Student: The target is a Toprim domain-containing protein from Bacillaceae: MEVESLPQVLIVEGKQDRKKIEKVLANKEEIICTYGTLSAFALDELIDEYMLFDRDVFIFTDTDDPGKKLRKLLNQELSHAENLFIDPKYRQVEDTPEYVLASILQSANFNVKIDYLKGSERDARN

The starting nanobody, numbered sequentially along its chain, is: QVQLVESGGGLVQAGGSLRLSCAASGITSSLTAMGWYRQAPGKERELVAGIILVSDSTYYADSVKGRFTISRDNAKNTVYLQMNSLKPEDTAVYYCAARSKKTRTFDYWGQGTQVTVSS

Predicted structure:
């Protein structure tokens, strides 16, 4: 066991997306907000400042047109990144129910708060 | 353009504690991370701990997790390594290192400070 990799990081569009994900997560995770669209220059600055080429990156942007455009740009530069998706019916991460977000995050091996796991939820969907 | 100066090394008995300091001077606005590496005789230099300066995210080698804590003083461009529950295998020269935007590698290194843990 030589050198541990740098800590993982999620990329979301906005502050409300970050807050909602933070609410669901059991562990503190670094979450970068892009605050909407990025120019190629702004993306290069983000990559350098956060050292993204050296980290496990999870792209968790919205499913609306701006979110799709941002995701495409991020994937072009960060080919190693893993993509997380919400069901398109929700359109935005911030509008996605916590138990749905928890399920997505848990499937990507994030630790989520037990209160948001489907087996303990009040929504008995089949 | 950046100088790193370590202090705080020395001789300590197993189970003891030491606090290392690294002061950065020069053109520090381009730095993206600072951290500590160590090298024991006959061994490769290995990461100990680091901090990502934009977010204060910290990371540690598995061998030191729970025992060592990296922190920084926002006002002083100084990074600290608090080393607790020291073991003989922690004996090494400890180097402060810094990474800049442009090189995307750790290009700035201090001179090193010796830490010796006796049993």
């Amino acid at each position: 066991m030589e050198v541990e990799s740098l800590p993982q990081v999620l990329i979301v569009e906005g502050k409300q997306d970050r807050k909602k994900i933070e609410k669901v997560l059991a562990n503190k995770e670094e979450i970068i907000c892009t605050y909407g669209t990025l120019s190629a220059f702004a993306l290069d600055e983000l990559i350098d400042e956060y050292m993204l080429f050296d980290r496990d990156v999870f792209i968790f942007t919205d499913t609306d047109d701006p979110g799709k455009k941002l995701r495409k740009l991020l994937n072009q530069e960060l080919s190693h990144a893993e993509n997380l998706f919400i069901d398109p019916k929700y359109r935005q991460v911030e509008d996605t129910p916590e138990y749905v977000l928890a399920s997505i995050l848990q499937s990507a091996n994030f630790n989520v708060k037990i209160d948001y796991l489907k087996g303990s939820e009040r929504d008995a969907r089949n | 353009q950046v100088q790193l100066v370590e202090s705080g090394g020395g001789l300590v008995q197993a189970g003891g504690s030491l606090r290392l300091s690294c002061a950065a001077s020069g053109i520090t606005s381009s730095l993206t991370a600072m951290g500590w590496y160590r090298q024991a005789p006959g061994k490769e230099r290995e990461l100990v701990a680091g901090i990502i300066l934009v977010s204060d995210s910290t990371y540690y080698a598995d061998s030191v997790k729970g025992r060592f804590t990296i922190s920084r003083d926002n006002a002083k461009n100084t990074v600290y390594l608090q080393m607790n529950s020291l073991k003989p295998e922690d004996t090494a020269v400890y180097y402060c290192a810094a990474r800049s935007k442009k090189t995307r590698t750790f290009d700035y290194w201090g001179q090193g400070t010796q830490v010796t843990v006796s049993s």

Tutor: All structures and outcomes here come from computation, and none from experiment.

Student: What does V54->I + S57->R do in the binder's CDR2?

Tutor: Predicted binding is much weaker. In the starting design, V54 rests against target E49 and Y50, and S57 hydrogen-bonds to target E30. The variant has no reliable placement, so crowding by the larger side chains is only a guess. The start remains the running best.

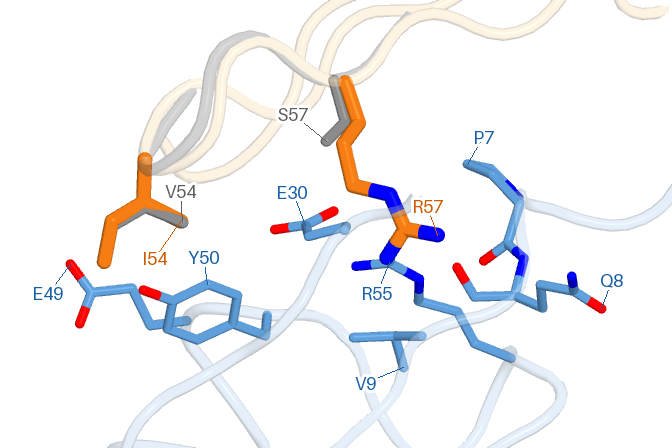
V54->I + S57->R is overlaid on the earlier pose near target E30, E49 and Y50, with old side chains gray, new ones orange and target residues blue. Here and below, any dashes link polar atoms that lie close in one sampled model; some don't hold up in repeat predictions, and the text doesn't count them.

Student: What about I52->Y + S55->D?

Tutor: This pair is predicted to weaken binding greatly and is dropped. Binder I52 lies against target R55, while binder S55 hydrogen-bonds to target E30. Aspartate could repel that glutamate, and tyrosine may be too large, but the new pose is too uncertain to tell.

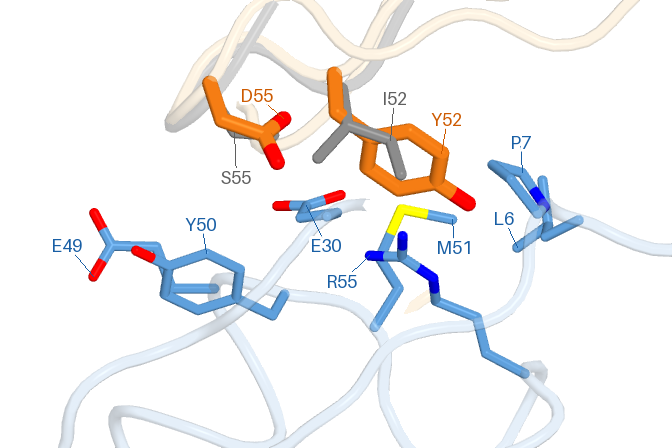
I52->Y + S55->D is overlaid on the earlier pose near target E30, Y50, M51 and R55.

Student: And R99->K, in CDR3?

Tutor: Predicted binding is essentially unchanged, so arginine stays. Lysine keeps the contact with target M51 but loses the salt bridge to target D54, while binder I52 gains contact with M51. Either that bridge contributes little here or the new packing offsets its loss.

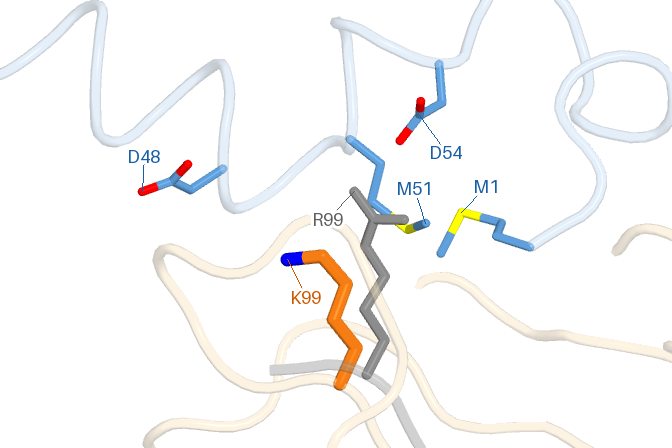
R99->K is shown with target D48, M51 and D54.

Student: How does K102->Y fare?

Tutor: Predicted binding is about the same. Neither lysine nor tyrosine at this CDR3 position makes a lasting contact with the target, which fits the result. The running best is still the start.

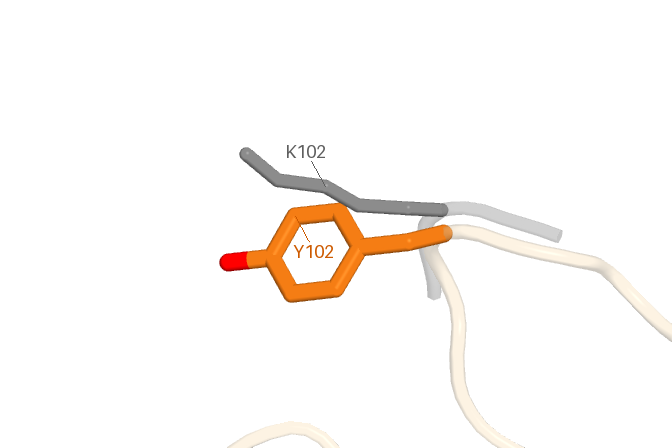
K102->Y is shown with no target residue close enough to draw.

Student: What happens with Y59->N, in CDR2?

Tutor: Predicted binding is reduced, and the replacement is left behind. The tyrosine ring sits against target L6 and P7. Asparagine is smaller and more polar, so it probably covers that nonpolar patch poorly, though the variant's position on the target is uncertain.

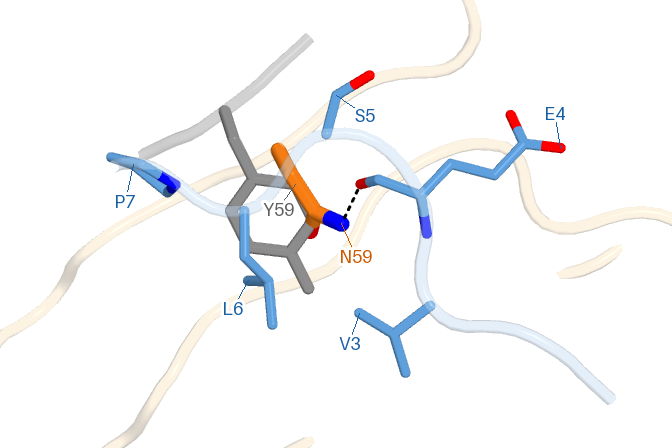
Y59->N is shown with target E4, L6 and P7.

Student: What about Y59->W + K102->Y?

Tutor: Predicted binding is stronger, and this design becomes the running best. W59 keeps target L6 and P7 and also reaches E4 and M51. Binder I52 gains contact with target M51, and binder S55 with target Y50. Y102 still has no regular partner and made little difference alone, so the likelier cause is tryptophan's broader ring covering more nonpolar surface.

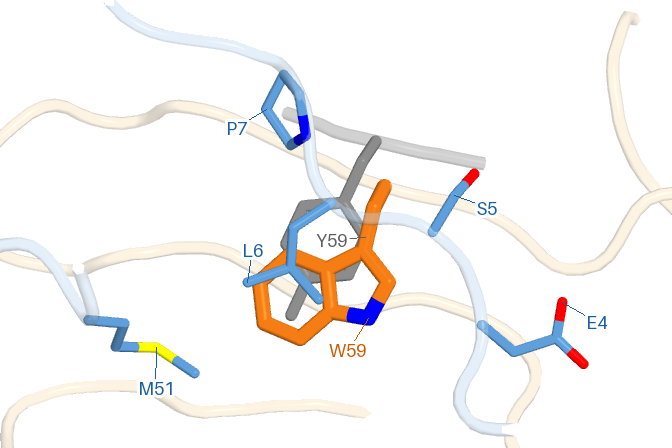
Y59->W is shown with target E4, L6, P7 and M51.

Student: What does S57->T do on that background?

Tutor: It is predicted to strengthen binding and is carried forward. Threonine preserves the hydrogen bond to target E30 and adds packing against target P7, plausibly through its extra methyl group. Elsewhere, binder T32 meets target E49, binder I52 trades target R55 for Y50, and binder Y60 forms a backbone hydrogen bond with target E4.

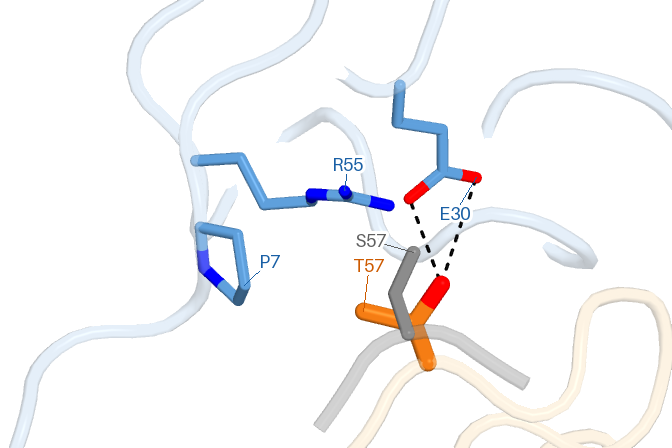
S57->T is shown with target P7, E30 and R55.

Student: And S55->D by itself?

Tutor: Predicted binding is weaker, so serine stays. Contact with target Y50 survives, but the hydrogen bond to target E30 gives way to two neighboring negative charges. Repulsion is the likely cost, and it may also have contributed when this replacement accompanied I52->Y.

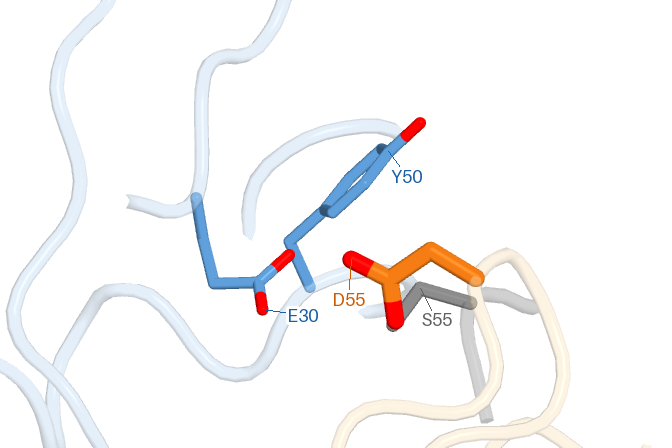
S55->D is shown with target E30 and Y50.

Student: How about S100->A, in CDR3?

Tutor: Predicted binding is improved, making this the running best. Neither side chain steadily touches the target, but its neighbors change. Binder R99 gains a salt bridge to target D48, and binder Y102 now lies against D48 and hydrogen-bonds to it through the backbone. Meanwhile, binder L47, Y60 and D62 lose contacts with target V3, E4 and E2, respectively. Alanine may act indirectly, favoring a loop shape that fits around D48.

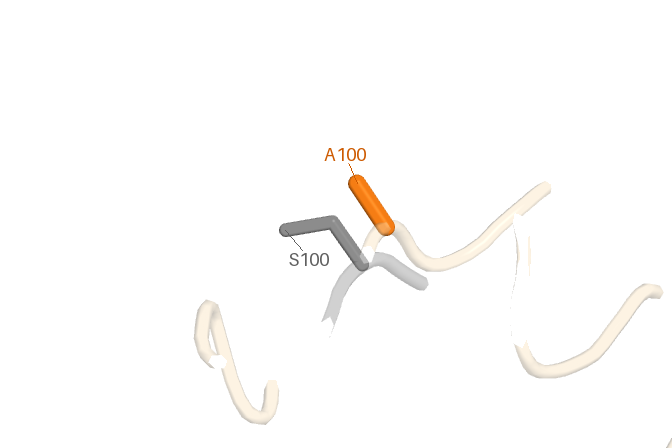
S100->A is shown with no target residue within drawing distance.

Student: What comes of V54->M + R99->Y?

Tutor: Predicted binding is sharply reduced, and neither is kept. M54 touches target E49 and Y50, as valine does. Y99 retains target M51 and hydrogen-bonds to target D54, but arginine's salt bridge and hydrogen bond to target D48 disappear, along with binder Y102's contacts there. New links from binder T32 to target D48 and M51, and from binder K101 to target E45, apparently do not compensate. Removing a positive charge beside D48 is a plausible cause, though this pair cannot isolate it.

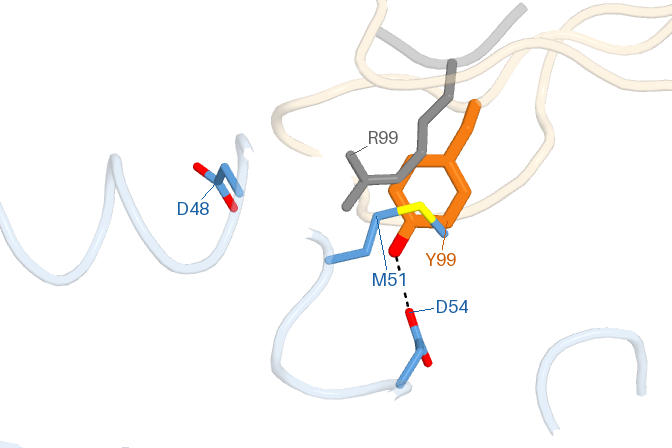
R99->Y is shown with target D48, M51 and D54.

Student: What about T32->Y + K101->N?

Tutor: The pair is predicted to weaken binding substantially, so the running best stands. T32, in CDR1, sits against target E49, while K101, in CDR3, only grazes the target's acidic E45, D48 and E49. No dependable pose emerges for the variant. A bulky ring might crowd the target helix, and asparagine gives up lysine's attraction to those acids, but either explanation is tentative.

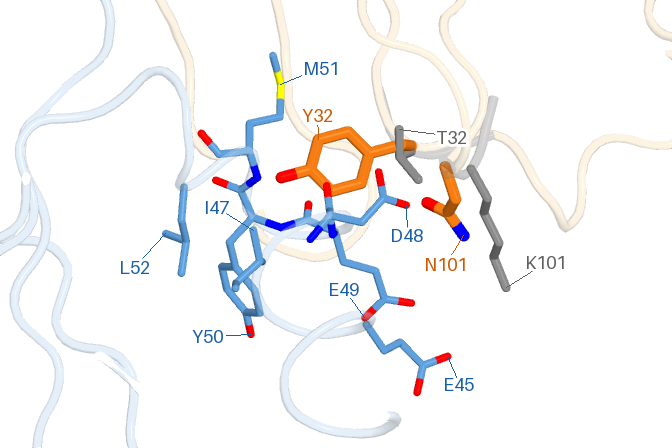
T32->Y + K101->N is overlaid on the earlier pose near target E45, D48 and E49.

Student: And T32->L + R104->D?

Tutor: Predicted binding is far weaker, and both are discarded. Leucine contacts target D48 instead of E49. In CDR3, R104 lies against target F53, whereas aspartate finds no stable partner. Binder R99 also loses its hydrogen bond to target D48's backbone and gains a salt bridge to target D54. A short, negative side chain seems poorly suited to reaching F53 on an acidic surface, but both replacements may contribute.

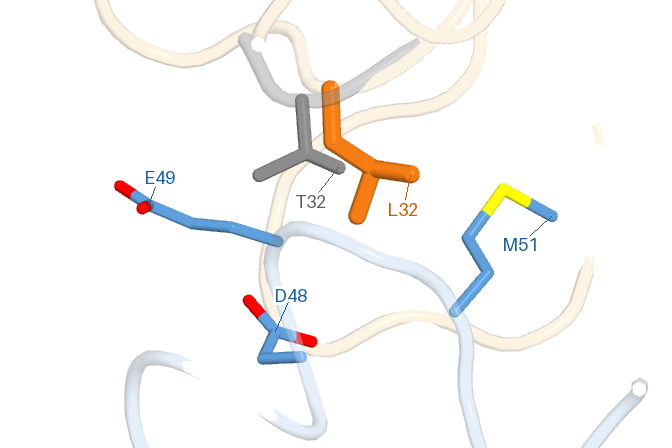
T32->L is shown with target D48, E49 and M51.

Student: How does S55->N + R104->V turn out?

Tutor: Predicted binding is greatly reduced, leaving the running best in place. Beforehand, S55 touches target Y50 and R104 touches target F53. The variant cannot be placed with confidence, so its contacts offer no explanation. Valine lacks arginine's reach and charge, but asparagine could also fit poorly.

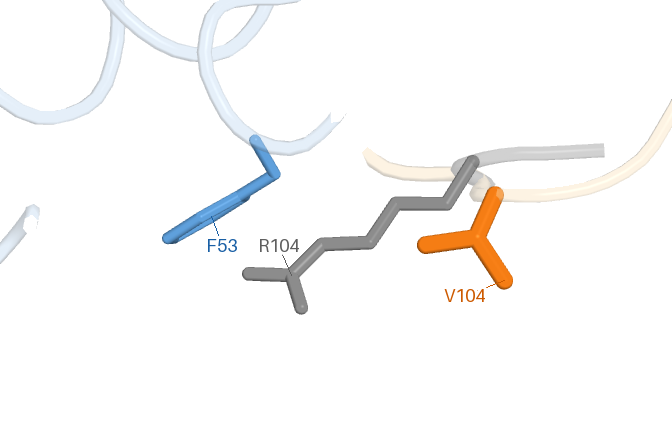
R104->V is overlaid on the earlier pose beside target F53.

Student: What does T32->L do alone?

Tutor: It is predicted to weaken binding, so threonine stays. Leucine touches both target D48 and E49, and binder R99 and R104 gain salt bridges to target D54 and D44, respectively. However, binder Y102 no longer packs against D48. The larger side chain may disturb the fit of CDR3 despite the added contacts. The decline is smaller than with T32->L + R104->D, suggesting that the aspartate carries its own cost.

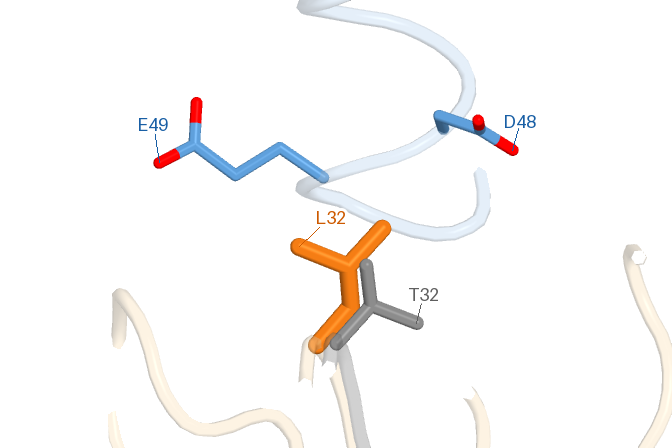
T32->L is shown with target D48 and E49.

Student: And V54->M alone?

Tutor: Predicted binding is weaker, and valine is retained. Both residues lie against target E49 and Y50, and binder Y102 even gains a hydrogen bond to target E45, so the contacts do not explain the loss. Flexible methionine may cost more to hold in place. The larger decline with V54->M + R99->Y suggests that R99->Y adds a separate penalty.

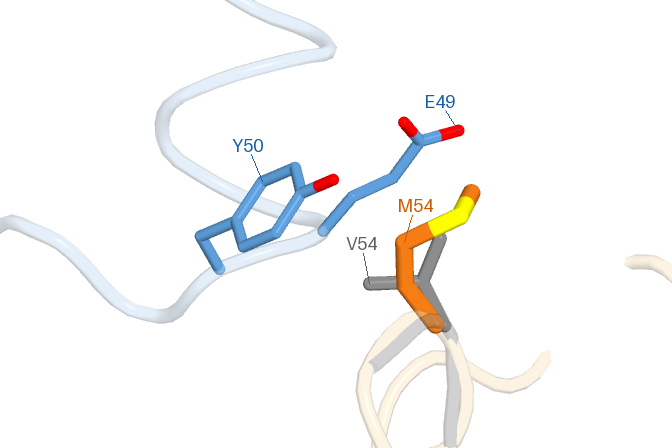
V54->M is shown with target E49 and Y50.

Student: What happens with M34->E + W59->Y?

Tutor: Predicted binding is reduced, and neither is adopted. W59 contacts target L6 and M51, whereas tyrosine contacts target V3, S5 and L6, giving up M51. Binder Y102 gains a hydrogen bond to target E45. Position 34, in CDR1, has no consistent target contact with either residue, but it usually points into a nanobody's core, where a charge would be unfavorable. Either replacement could be responsible.

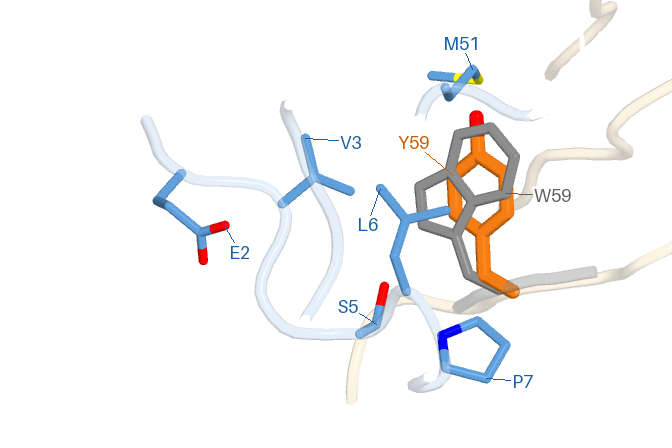
W59->Y is shown with target V3, S5, L6 and M51.

Student: Which design is best overall?

Tutor: The one carrying S57->T + Y59->W + S100->A + K102->Y. Its predicted binding is much stronger than the starting design's, and its interface is modelled with confidence. Its sequence is: QVQLVESGGGLVQAGGSLRLSCAASGITSSLTAMGWYRQAPGKERELVAGIILVSDTTWYADSVKGRFTISRDNAKNTVYLQMNSLKPEDTAVYYCAARAKYTRTFDYWGQGTQVTVSS

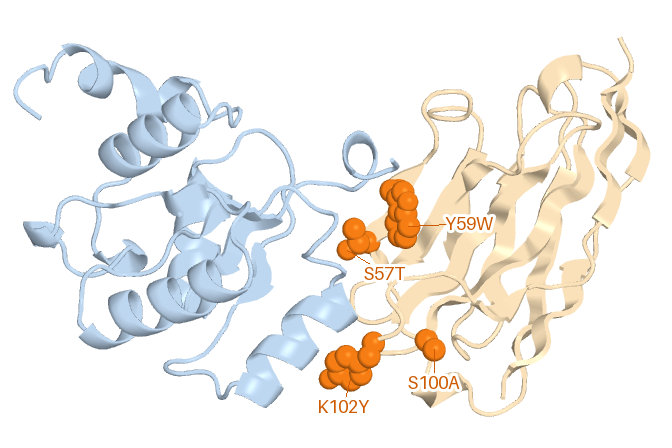
The whole final complex shows the target in pale blue and the binder in pale orange, with side chains that differ from the start as orange spheres.

Student: What does this target want from a binder?

Tutor: The predictions favor a CDR2 that covers target L6, P7, Y50 and M51. That means a broad aromatic ring at binder position 59, with aliphatic I52 and compact V54 alongside. Near target E30, they favor small hydroxyl side chains: serine at binder position 55, and threonine at 57, which both hydrogen-bonds and packs.

Along the target's acidic helix, they favor binder R99 and Y102 engaging target D48, apparently helped by alanine at binder position 100. A small residue such as binder T32 suits target E49, and the long, positive binder R104 suits target F53 and its acidic surroundings.

The predictions argue against aspartate at binder position 55 and probably 104, longer side chains at 32 and 54, a small polar residue at 59, and probably tyrosine in place of the positive charge at 99.